# A minibinder for a Rhizobiaceae helix-turn-helix protein

The target is a helix-turn-helix domain-containing protein from Rhizobiaceae, possibly just one domain of it.

Target sequence: MTFTLVSMKTLAEHMSETKTRDQALADKVECDRSMITKIRLGQATPSLPLAVRISRQTGVPIESLIPVREGAPQ

Starting binder, 91 residues: DESPFDELADEIQRLIRKHRDNPDARELLKSLRRKVLRTALEKGTDNARSLEELYRQISEDLRALREKNPDVFREFMRAFRRILRRAKAQQ

A model of the two together, with the target as the first chain:
Amino acid sequence: MTFTLVSMKTLAEHMSETKTRDQALADKVECDRSMITKIRLGQATPSLPLAVRISRQTGVPIESLIPVREGAPQ
Amino acid sequence: DESPFDELADEIQRLIRKHRDNPDARELLKSLRRKVLRTALEKGTDNARSLEELYRQISEDLRALREKNPDVFREFMRAFRRILRRAKAQQ
């Protein structure tokens, strides 16, 4: 489908569209705000359990939160 | 916070990179990875029962992988069985 070929919605896009602050999501998924910030900025990849909680809370596709990796994760 | 599903998804990622020059295997592995992630989302990430549910749900994908690239299929099954054994030992 054309929508899928353009892009998967990212956490950053979702939070911008819904005006969700990092702390608000962090509270809901029970992790540190700094971890949400890093995930939103693409600076960290969540563990699968955290990615599940984020995906359930936000509707962001889990594949977007744990993308196919081409290099070493940070 | 590492789960059996984390380990399995990582193994599939490794296979995708290892076999990047085989587009049929790569696409089947991406589809398989998507199902691993979706099963974790639907069933939870931390028990052998969820891995057994995954195995039932991916049986057709595994059949296709075996047909298209039996070496990749054997690599995946070795990892999957090891991970499942470990998860059963932890209950």
């Amino acid at each position: 489908m054309t929508f899928t070929l353009v892009s998967m919605k990212t956490l950053a896009e979702h939070m911008s569209e819904t005006k969700t602050r990092d702390q608000a999501l962090a509270d809901k998924v029970e992790c540190d705000r700094s971890m949400i910030t890093k995930i939103r900025l693409g600076q960290a990849t969540p563990s699968l359990p955290l990615a599940v909680r984020i995906s359930r809370q936000t509707g962001v596709p889990i594949e977007s939160l744990i993308p196919v990796r081409e290099g070493a994760p940070q | 916070d590492e789960s059996p599903f984390d380990e399995l998804a990582d193994e599939i990622q490794r296979l995708i990179r290892k076999h990047r020059d085989n587009p049929d295997a790569r696409e089947l592995l991406k589809s398989l990875r998507r199902k691993v992630l979706r099963t974790a989302l639907e069933k939870g990430t931390d028990n052998a029962r969820s891995l057994e549910e995954l195995y039932r749900q991916i049986s057709e994908d595994l059949r296709a992988l075996r047909e298209k690239n039996p070496d990749v299929f054997r690599e995946f099954m070795r990892a999957f069985r090891r991970i499942l054994r470990r998860a059963k030992a932890q209950q």

The site includes the target's helical residues L48, P49, V52, S55, R56, I62 and E63, with loop residues S47, I66 to R69, and G71. All structures and effects on binding here come from prediction, not laboratory measurement. Each design mutates the template, meaning the best binder so far, and is compared with it.

## Facing the target's L48 and V68

Would F5L hurt the binder's grip on the target? Yes, it is predicted to hurt badly. F5, in the binder's first helix, rests against target L48, and with leucine no reliable complex emerges. The smaller side chain may cover L48 less well or support the binder's fold poorly.

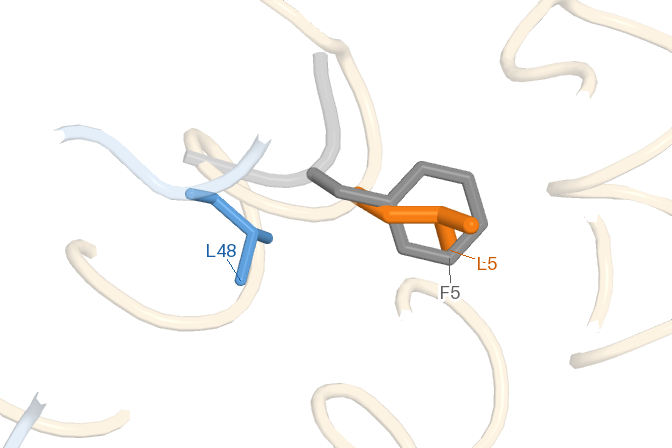
F5L near target L48, overlaid on the template's pose, with the old side chain gray, the new one orange and target residues blue. Dashes in these pictures mark polar contacts in a single prediction; only those that persist from model to model count as bonds in the text.

Should A40G go into affinity maturation? No, it seems to undermine predicted binding severely. A40, in the second helix, also meets target L48, and the glycine design has no dependable placement. Glycine removes a nonpolar methyl group and tends to loosen helices; either could matter.

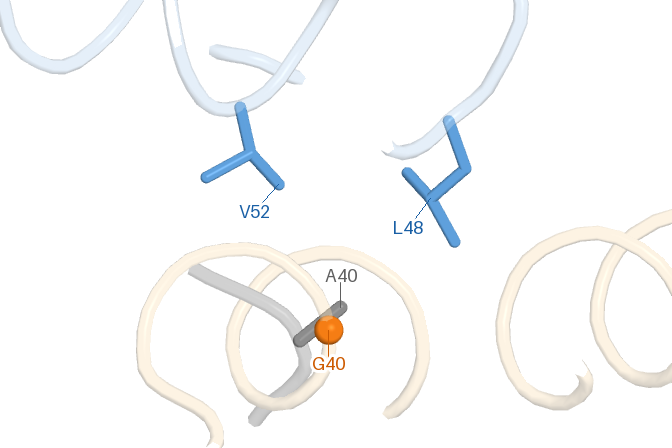
A40G overlaid on the template's pose, with target L48 and V52.

Where does Q13Y land relative to the template? Far below it in predicted binding. First-helix Q13 lies against target V68 and R69 and hydrogen-bonds to the R69 backbone. Tyrosine leaves the docking uncertain, perhaps because its rigid ring cannot reproduce that bond.

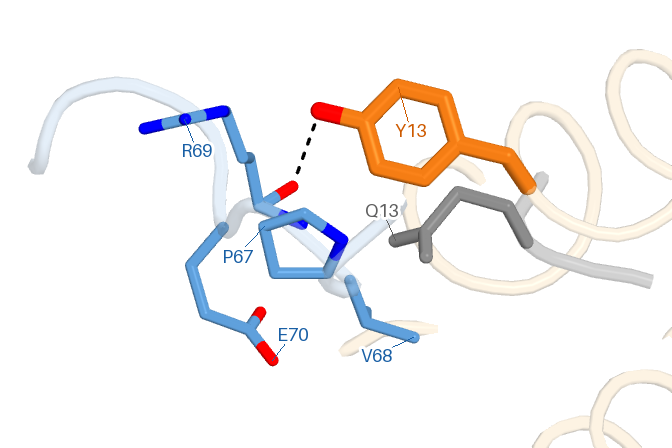
Q13Y beside target P67, V68, R69 and E70.

## The second helix and the target's V52 and R56

Would L41V weaken binding? No, it is actually predicted to help a great deal. Binder L41 contacts target V52 and R56, with a backbone hydrogen bond to R56. Valine keeps that bond and the V52 contact, and it reaches target I62, as binder L37 now does too. The shorter side chain may let the helix settle closer to this nonpolar patch.

There are costs: binder F5 draws back from target L48, and binder D6 and R33 lose hydrogen bonds to the backbones of target L48 and P67, respectively. L41V joins the template.

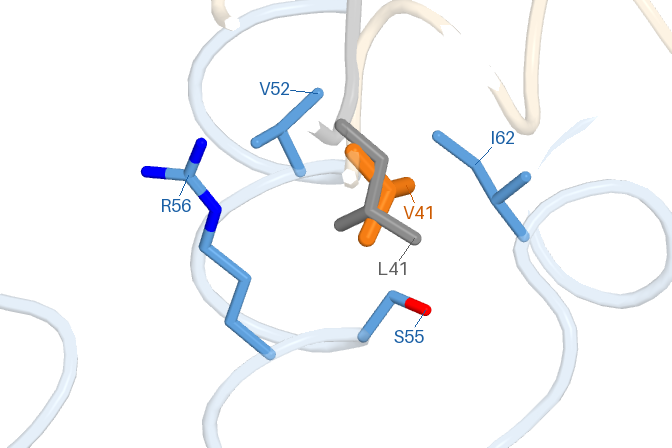
L41V among target V52, S55, R56 and I62.

## Along the first helix

Is Q13N worth taking into affinity maturation? No, it is expected to weaken binding. The template's Q13 lies along target R69 and bonds to its backbone, whereas asparagine only grazes it. Binder K30 also loses contact with target E70. Asparagine offers the same amide on a chain one carbon shorter, so reach probably matters.

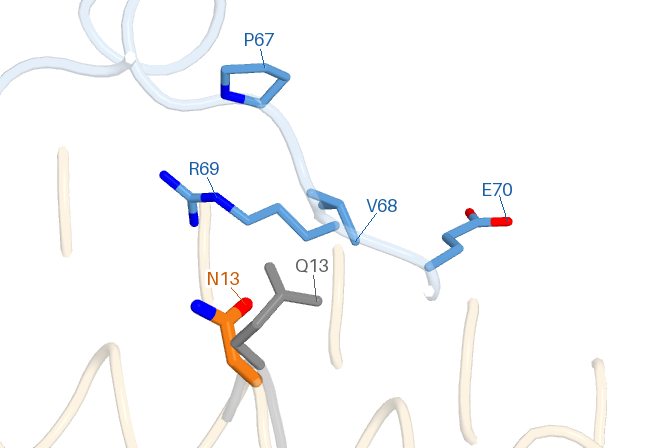
Q13N with target P67, V68, R69 and E70.

How does F5M compare with the template? Its predicted binding is weaker. Both side chains only brush target L48. Elsewhere, binder R38 gains contact with target E63, while binder V41 loses target V52. The local contacts do not explain the drop, though the aromatic ring may help position the binder's helices.

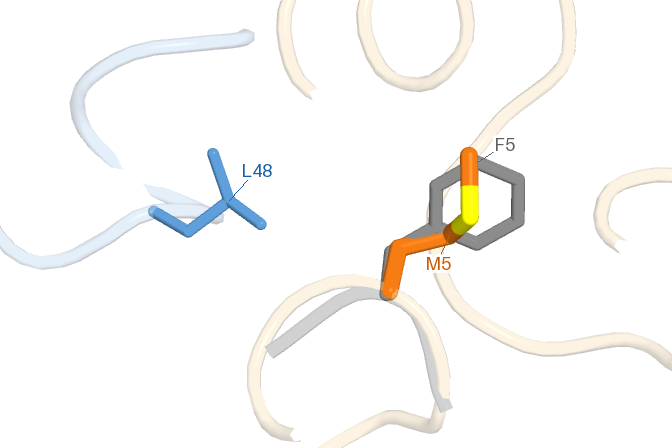
F5M next to target L48.

Would I16T harm binding? Yes, the predicted damage is large. Binder I16 sits against target V68, and threonine yields no trustworthy complex. A smaller, partly polar side chain is probably a poor partner for that valine.

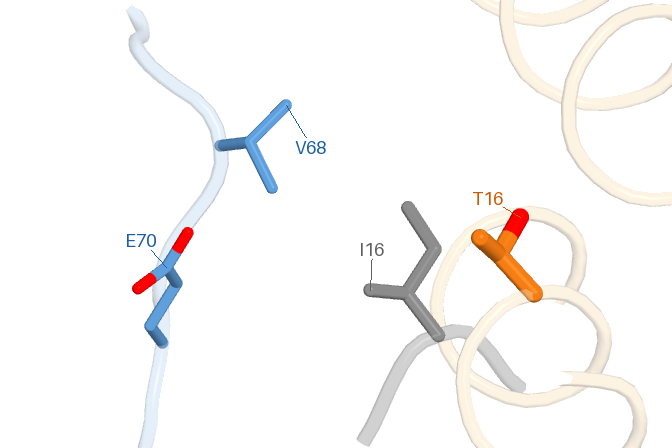
I16T near target V68 and E70.

Should D6E enter affinity maturation? Yes, it seems to boost predicted binding. The template's D6 touches target L48 without bonding to it. Glutamate keeps the contact and restores the hydrogen bond to the L48 backbone, plausibly because its extra carbon spans the gap. D6E is carried forward alongside L41V.

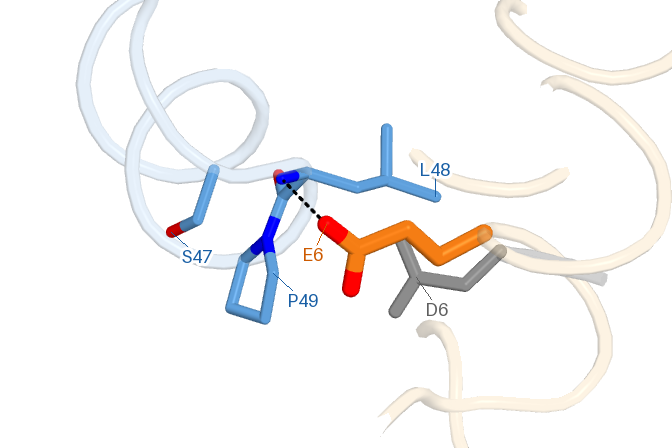
D6E beside target S47, L48 and P49.

## The target's I62 to V68 stretch and L48 backbone

Where does R33K fall against the template? Far below it in modelled binding. Second-helix R33 contacts target I66 and V68 and hydrogen-bonds to the I66 backbone. Lysine retains only V68, and binder Q13 and I16 lose their close fit with target R69 and V68, respectively. Since the charge is unchanged, arginine's reach and broad hydrogen-bonding tip appear to be what count.

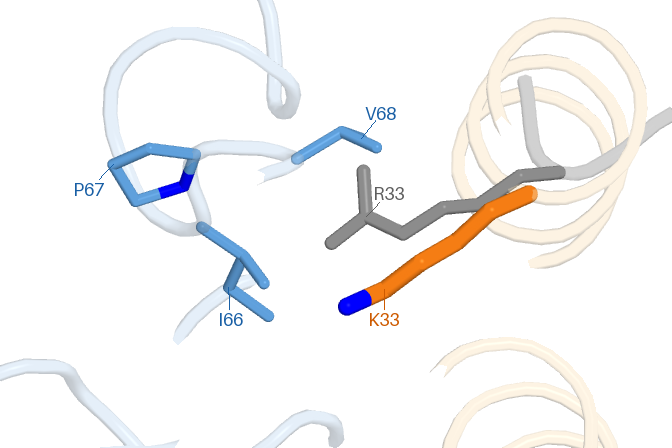
R33K facing target I66, P67 and V68.

Would L37F impair binding? Yes, heavily, according to the prediction. Second-helix L37 nestles against target I62, but the phenylalanine design finds no convincing placement. The ring is also nonpolar, so its bulk or shape is the likelier problem.

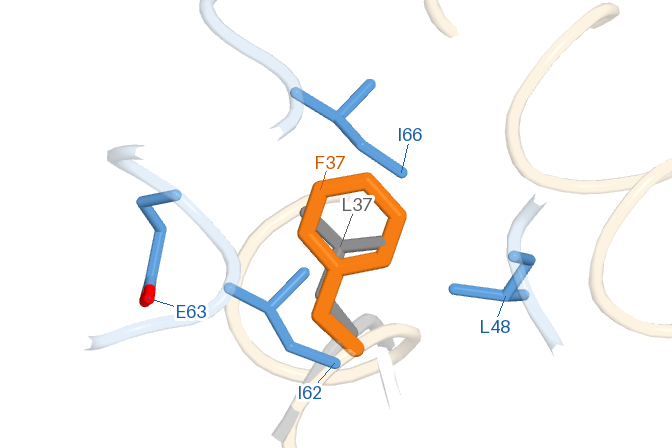
L37F among target L48, I62, E63 and I66.

Does E6L belong in affinity maturation? No, predicted binding falls sharply. Leucine still touches target L48 but cannot make glutamate's hydrogen bond to its backbone, and binder A40 loses contact with L48 too. With D6E, this suggests that position 6 needs an acceptor of sufficient length.

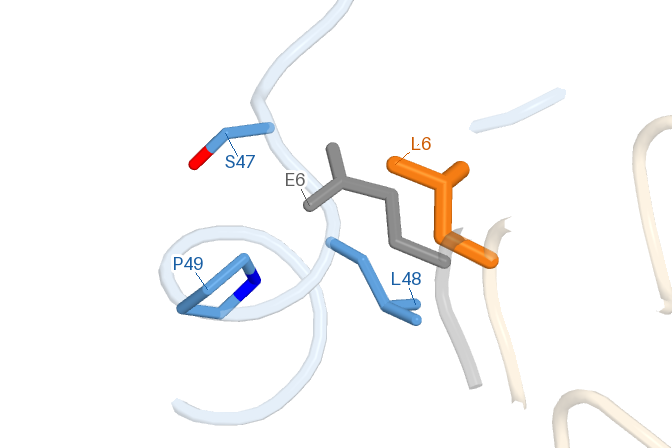
E6L alongside target S47, L48 and P49.

## The second helix and the binder's loops

How does R38H stand relative to the template? On par in predicted binding. Second-helix R38 lies against target E63 and forms a salt bridge with it. Histidine keeps the contact and makes a hydrogen bond instead, which may be an adequate substitute, although binder A40 loses target L48. The template keeps arginine.

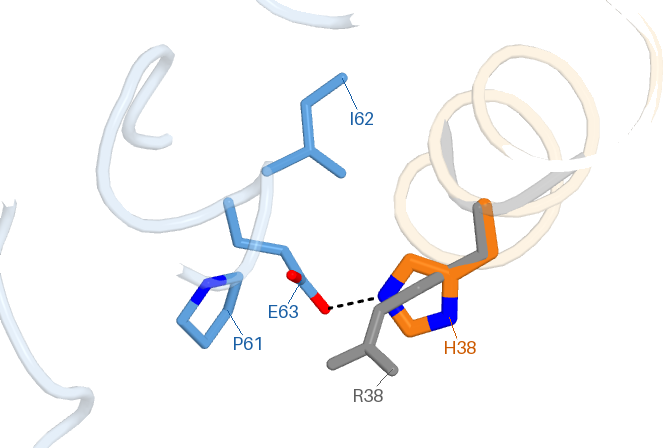
R38H near target P61, I62 and E63.

Would V41F loosen the binder's hold? Yes, it is predicted to do so greatly. Phenylalanine keeps the backbone bond to target R56 but trades valine's contacts with V52 and I62 for S55 and R56. Binder L37 gains contact with target E63. The ring seems too large for the nonpolar patch, consistent with valine also outdoing leucine.

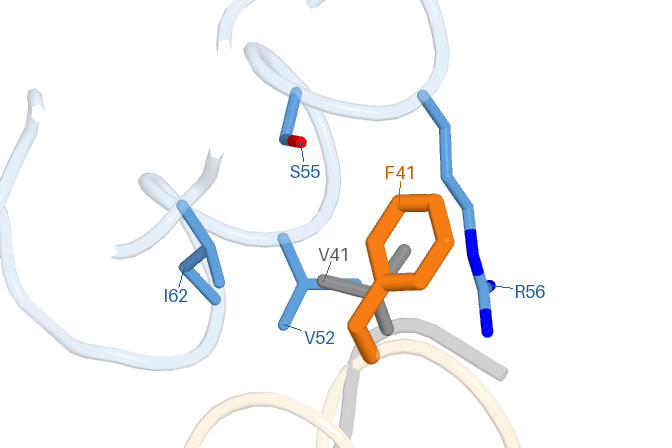
V41F with target V52, S55, R56 and I62.

Should S3P go into affinity maturation? Yes, it is expected to improve binding. In the loop before the binder's first helix, serine grazes target L48, whereas proline grazes P49. Binder T45 also gains contact with P49. Such light contacts explain little, but proline may stiffen the loop usefully. S3P joins the template.

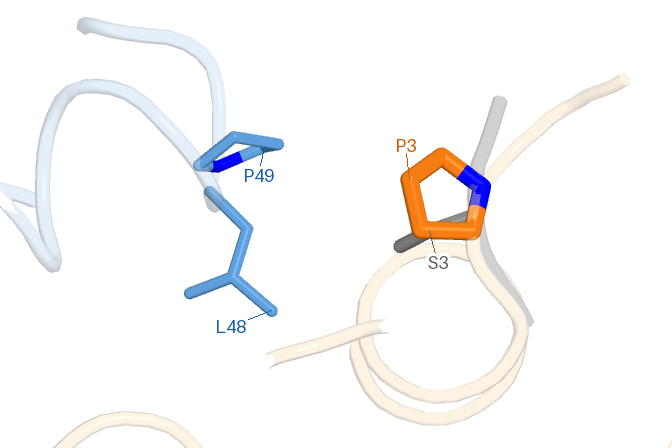
S3P near target L48 and P49.

Where does T45P land? Level with the template in predicted binding. In the loop after the binder's second helix, threonine and proline both lean on target L48 and P49, suggesting that the hydroxyl is dispensable. The template keeps threonine.

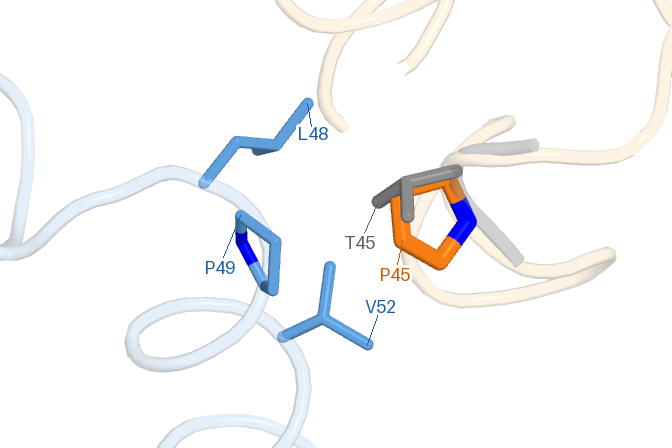
T45P beside target L48, P49 and V52.

Would K43E hurt binding? Yes, it is predicted to. At this second-helix position, lysine and glutamate each have only glancing contact with target R56. The opposite charge might look attractive, but no salt bridge forms, and binder T45 loses target L48 and P49. The effect may be indirect, through a shift in the neighboring loop.

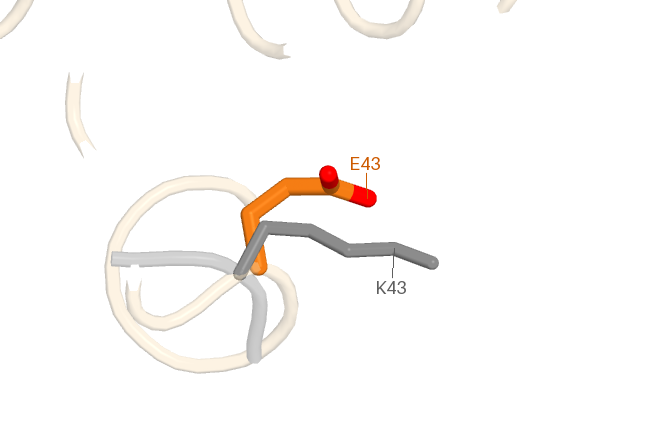
K43E, with no target residue close enough to be drawn.

## What this target wants from a binder

The best design carries S3P/D6E/L41V. It has a confidently modelled interface and far better predicted binding than the starting binder.

Final sequence: DEPPFEELADEIQRLIRKHRDNPDARELLKSLRRKVLRTAVEKGTDNARSLEELYRQISEDLRALREKNPDVFREFMRAFRRILRRAKAQQ

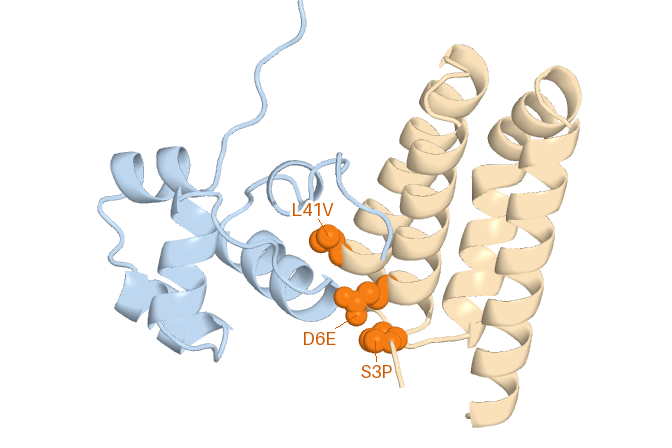
The whole final complex, with the target pale blue, the binder pale orange and side chains that differ from the start as orange spheres.

The predictions favor well-fitted nonpolar side chains on the binder: V41 and L37 against target I62, A40 against target L48, and I16 against target V68. They also favor polar side chains long enough to bond to the target's backbone, with binder E6 reaching L48, Q13 reaching R69 and R33 reaching I66. At the edge of the interface they prefer P3, F5 and K43 on the binder, while position 38 accepts arginine or histidine and position 45 accepts threonine or proline.

They argue against aromatic rings at binder positions 13, 37 and 41, shrinking positions 16 or 40, and shortening or removing the groups that bond to the target's backbone.